The target was a TfoX family protein from Sphingobacterium.

Target sequence: MAYNNELVNRVRERLSLEDNMEVEEKKMFSGLSFLVNGKMCINISHDNLMCRYNAELEDEVSGKKGFLPMMMKGKQLKGYCYVEPSGFQKSDDFEYWIKTCLDYNPSAKASKKKM

Starting minibinder sequence: MENLTEDEIFQEIAKKALRRLAEILVNIYGVEETEKSIIEVAEIFDKEIRKQYGDIEEDDAVYVTLMKAGMDLFKEYVEEFKKKLQ

All structures and outcomes were predicted by computer, with nothing measured in a lab.

Step 1 changed the binder's A to E at position 14, E to L at position 58, T to I at position 65 and K to E at position 68. The old residues had touched, respectively, target F29; K73; M28, M40 and N43; and M70 through M72. Computed binding went far down from the starting design, the initial reference. No reliable complex emerged to show which replacement was responsible.

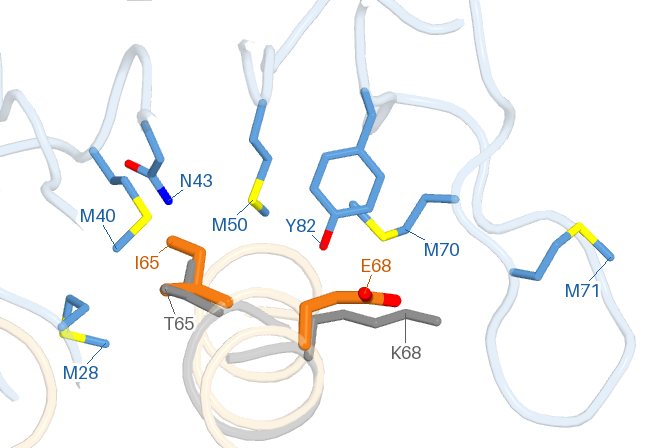
T to I at position 65 and K to E at position 68, overlaid on the earlier pose (old gray, new orange), near target N43 and M70 (blue). Each close-up shows one of several predicted models, with close polar atoms joined by dashes; a bond that most other predictions lack is treated as absent in the text.

Step 2 changed E to K at position 43, E to D at position 58, A to P at position 61 and K to H at position 68. Binder E43 had no stable partner, E58 paired with target K73, A61 met target M40, R52 and Y80, and K68 lay along target M70 through M72. Computed binding held level, and the reference stayed. Aspartate kept the salt bridge, and proline and histidine kept much of the packing, probably explaining the tolerance.

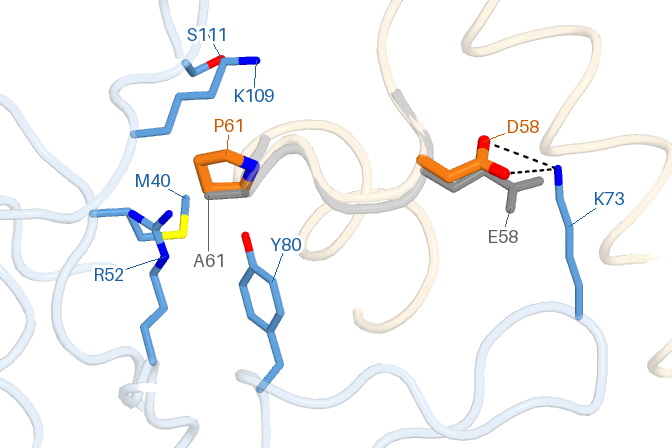
A to P at position 61 and E to D at position 58, with target M40, K73 and Y80.

Step 3 changed V to Q at position 64, K to A at position 68, L to K at position 73 and E to Q at position 76. The originals had contacted target F29, H46, M70 through M72, L77 and Y80. Computed binding went down sharply, leaving the binder's placement uncertain. Lost nonpolar packing was a plausible cause.

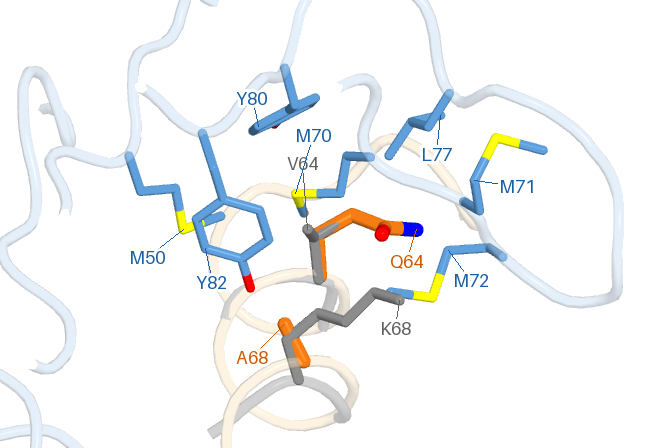
V to Q at position 64 and K to A at position 68, with target M70, L77 and Y80.

Step 4 changed E to D at position 58, A to E at position 61, D to E at position 72 and L to R at position 73. Besides the contacts of positions 58 and 61 seen earlier, binder D72 had grazed target S45 and Y82, and L73 had rested on target F29. Computed binding hardly moved, so nothing was kept. Binder E61 paired with target R52, and R73 hydrogen-bonded to target F29 and S30, but these additions brought no net gain.

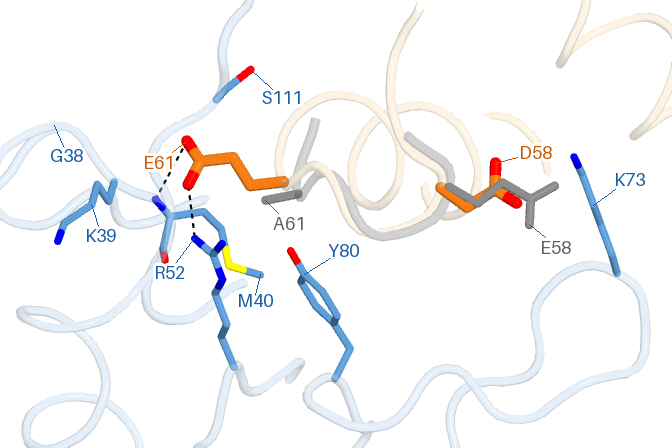
A to E at position 61 and E to D at position 58, with target R52 and K73.

Step 5 changed D to S at position 7, Y to R at position 53, D to L at position 60 and K to E at position 68. Their target partners had been M115, K113, S111 and M70 through M72, respectively. Computed binding went far down, with no dependable pose. As in step 1, glutamate may have suited the target's methionines poorly, though it was never tested alone.

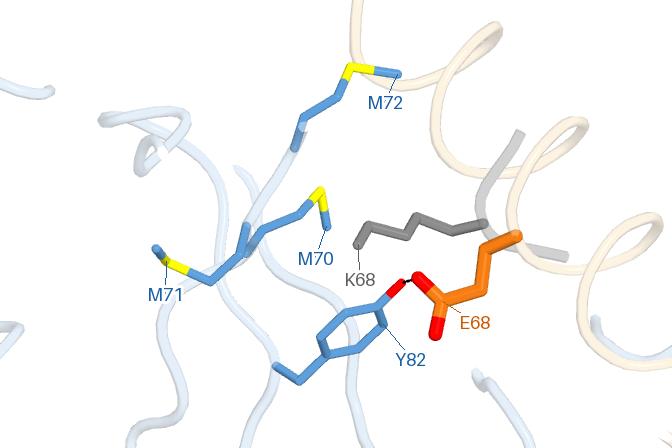
K to E at position 68, with target M70 and M72.

Step 6 changed Q to N at position 11, which had hydrogen-bonded to the backbone of target F29, and Y to R at position 63, which had touched target M72. Computed binding went down. The shorter asparagine lost that bond, and arginine sat near the like-charged target K73; either could have hurt.

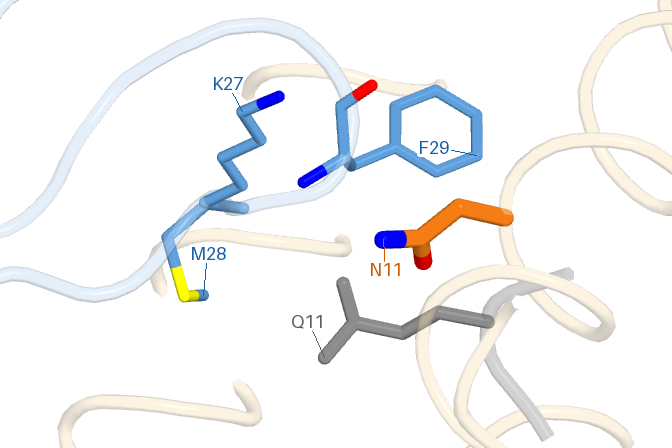
Q to N at position 11, with target M28 and F29.

Step 7 changed D to N at position 7, Q to N at position 52, Y to N at position 53 and A to M at position 61. Position 52 had lacked a stable partner; the others had met target M115, K113 and the M40, R52 and Y80 patch. Computed binding went down steeply. Methionine kept alanine's contacts, but positions 7 and 53 largely let go, perhaps loosening the hold on the target's tail.

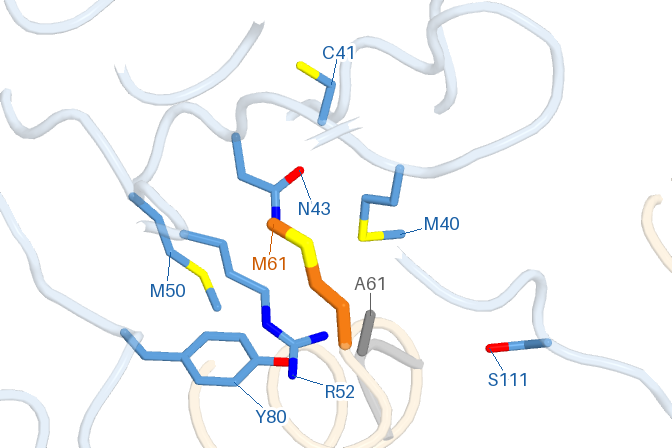
A to M at position 61, with target M40, R52 and Y80.

Step 8 changed D to Q at position 60, previously hydrogen-bonded to target S111, and A to K at position 69, previously against target F29. Computed binding went far down, and no convincing complex formed. Lysine may have been too large for alanine's space.

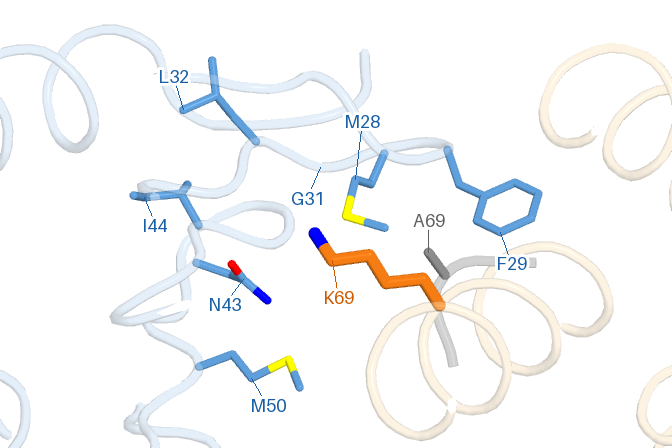
A to K at position 69, with target M28, F29 and N43.

Step 9 changed A to M at position 42, which had no lasting target contact, and A to S at position 69, beside target F29. Computed binding went up, making this the reference. Serine kept that packing, methionine brushed target M72 and K73, and binder D55 gained a backbone hydrogen bond to target K112. Small adjustments may have added up, with neither replacement clearly responsible.

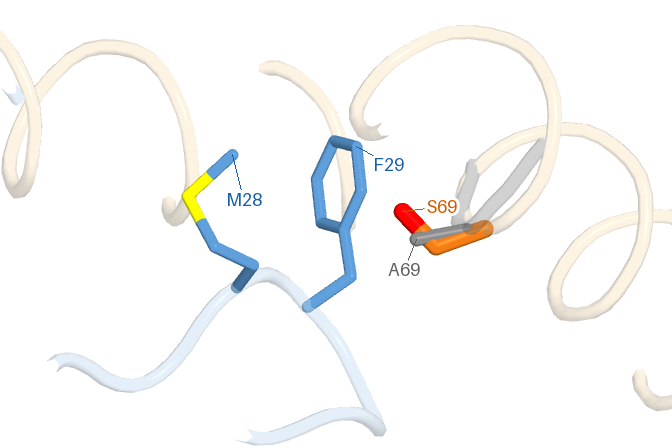
A to S at position 69, with target M28 and F29.

Step 10 changed E to N at position 58, the partner of target K73, and L to Q at position 66, which had lain against target M28 and F29. Computed binding went down. The salt bridge vanished, and binder A61 and V64 lost contacts with target Y80. Glutamine gained a hydrogen bond to target F29, but its polarity probably suited this greasy site poorly.

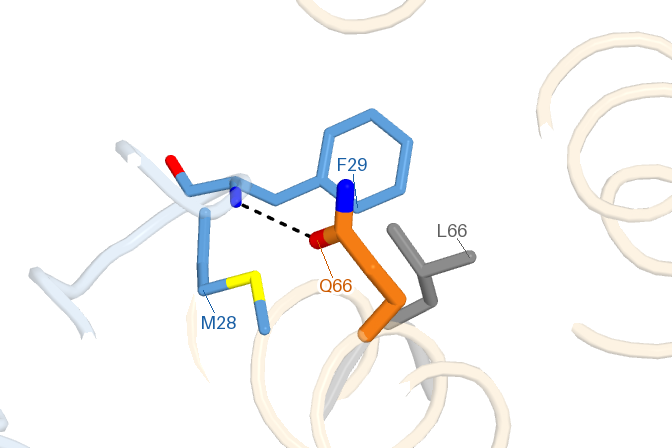
L to Q at position 66, with target M28 and F29.

Step 11 changed Y to F at position 53, E to S at position 58, G to L at position 70 and L to R at position 73. The first two had contacted target K113 and K73; the others had bordered target F29. Computed binding went down heavily. Binder L70 and L18 now met target F29 while binder F45 left it, suggesting that added bulk disturbed the fit.

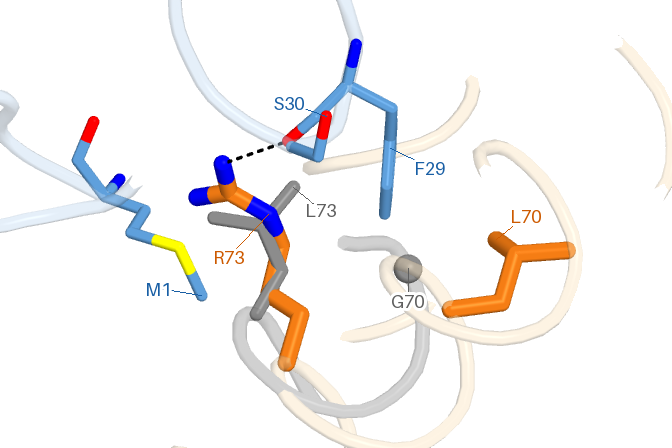
L to R at position 73 and G to L at position 70, with target F29 and S30.

Step 12 changed A to S at position 61, Y to L at position 63, T to K at position 65 and L to F at position 73. Binder Y63 had no firm contact in this reference, A61 and L73 touched target Y80 and F29, and T65 hydrogen-bonded to target N43. Computed binding went far down, without a trustworthy pose. Forcing lysine's charge against target M28 and M40 was one possible cause.

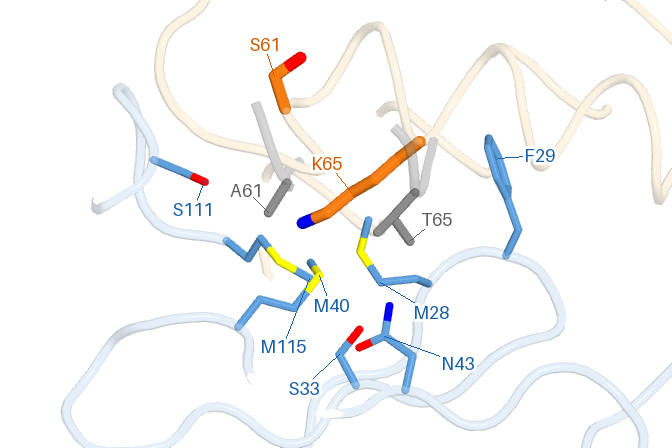
T to K at position 65 and A to S at position 61, overlaid on the earlier pose, with target M28, M40 and N43.

Step 13 changed A to F at position 14, beside target F29, and A to Y at position 61, beside target M40, R52 and Y80. Computed binding went down. Both rings kept those partners and tyrosine reached more, but binder F45 lost target F29 and binder V62 lost target S111, possibly through crowding.

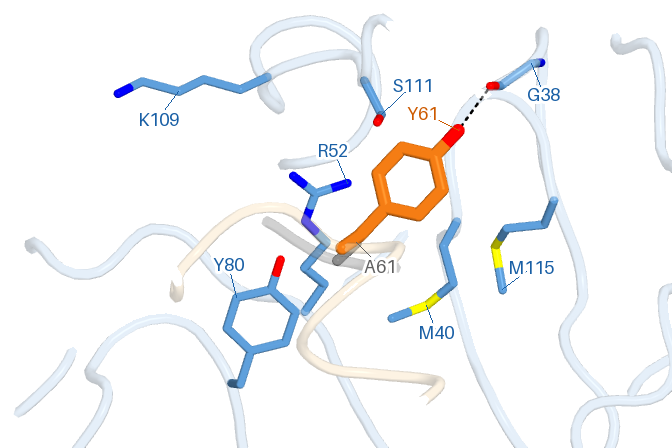
A to Y at position 61, with target M40, R52 and Y80.

Step 14 changed E to P at position 58, V to F at position 62, K to F at position 68 and E to D at position 76. These had touched target K73; S111 and M115; M70 through M72 and Y82; and H46. Computed binding went up, and all four joined the reference. Binder F62 met target M28, K113 and M115, binder F68 covered target M70, M72 and Y82, and aspartate held target H46. Aromatic rings pack well against methionine, which may have outweighed the lost salt bridge, though no replacement was isolated.

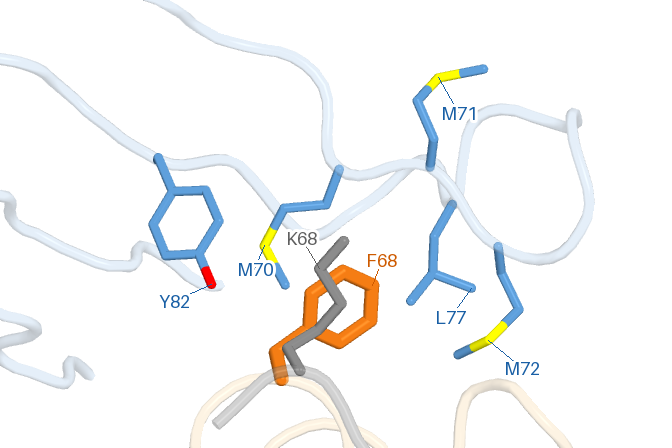
K to F at position 68, with target M70, M72 and Y82.

Step 15 changed A to N at position 14, against target F29, and D to K at position 72, which had engaged target S45 and H46. Computed binding went down sharply. Asparagine made no lasting contact, lysine turned to target Y82, and binder D76 lost its hydrogen bond to target H46. Both sites probably suffered.

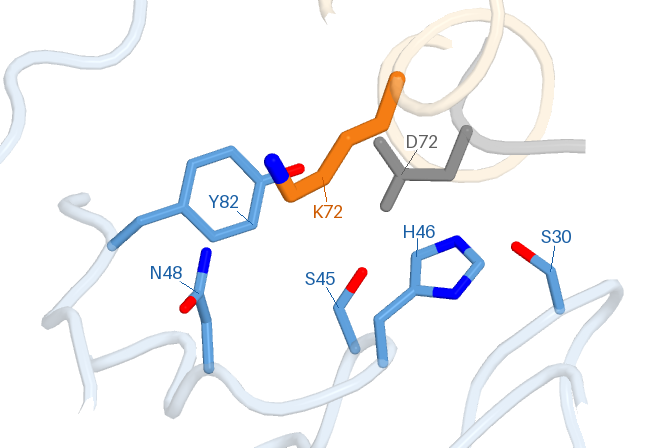
D to K at position 72, with target S45, H46 and Y82.

Step 16 changed A to H at position 61 and T to H at position 65, formerly hydrogen-bonded to target Y80 and N43. Computed binding went far down. The binder shifted, losing both bonds as the histidines bonded to target S33 and F29 instead. The rings apparently did not fit the earlier arrangement.

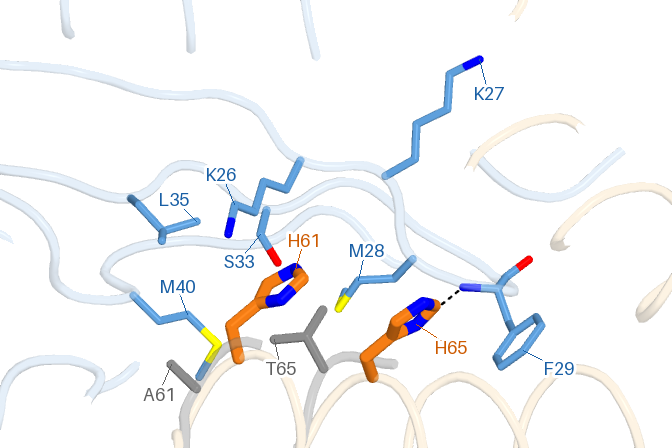
A to H at position 61 and T to H at position 65, with the old binder overlaid on the new pose near target M28, F29 and S33.

Step 17 changed V to K at position 64, against target L77 and Y80, and D to Q at position 76, bonded to target H46. Computed binding went down steeply, and the binder could not be placed reliably. As in step 3, either polarity at position 64 or the lost acid at position 76 could have been responsible.

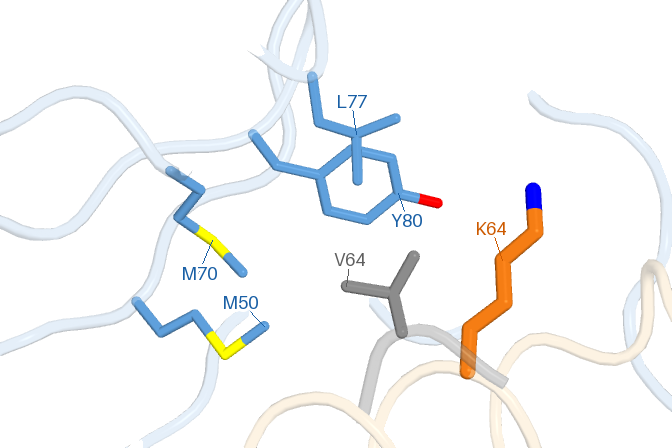
V to K at position 64, with target L77 and Y80.

The best design came from step 14 and also carried the replacements from step 9. Its computed binding was far above that of the start.

Final sequence: MENLTEDEIFQEIAKKALRRLAEILVNIYGVEETEKSIIEVMEIFDKEIRKQYGDIEPDDAFYVTLMFSGMDLFKDYVEEFKKKLQ

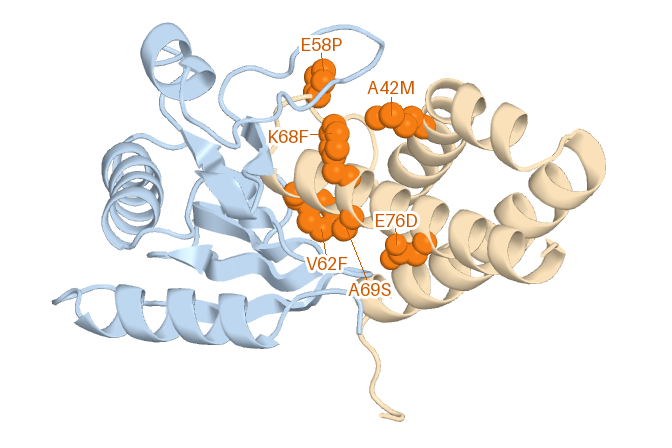
The final complex, with the target pale blue, the binder pale orange and changed side chains as orange spheres.

Overall, the predictions favored a largely nonpolar face on the binder's third helix: F62 and L66 at target M28, V64 at target L77 and Y80, and F68 at target M70 and M72. Around target F29, they favored small binder residues at positions 14, 69 and 70, alongside Q11, F45 and L73. Polar groups fitted where they had partners: compact T65 at target N43, and acids at positions 72 and 76 near target S45 and H46. Binder position 61 tolerated proline or glutamate, and the salt bridge at position 58 was dispensable. Although replacements always came in groups, the predictions argued against lysine at positions 64, 65, 69 and 72, glutamate at position 68, and aromatic rings at positions 14, 61 and 65.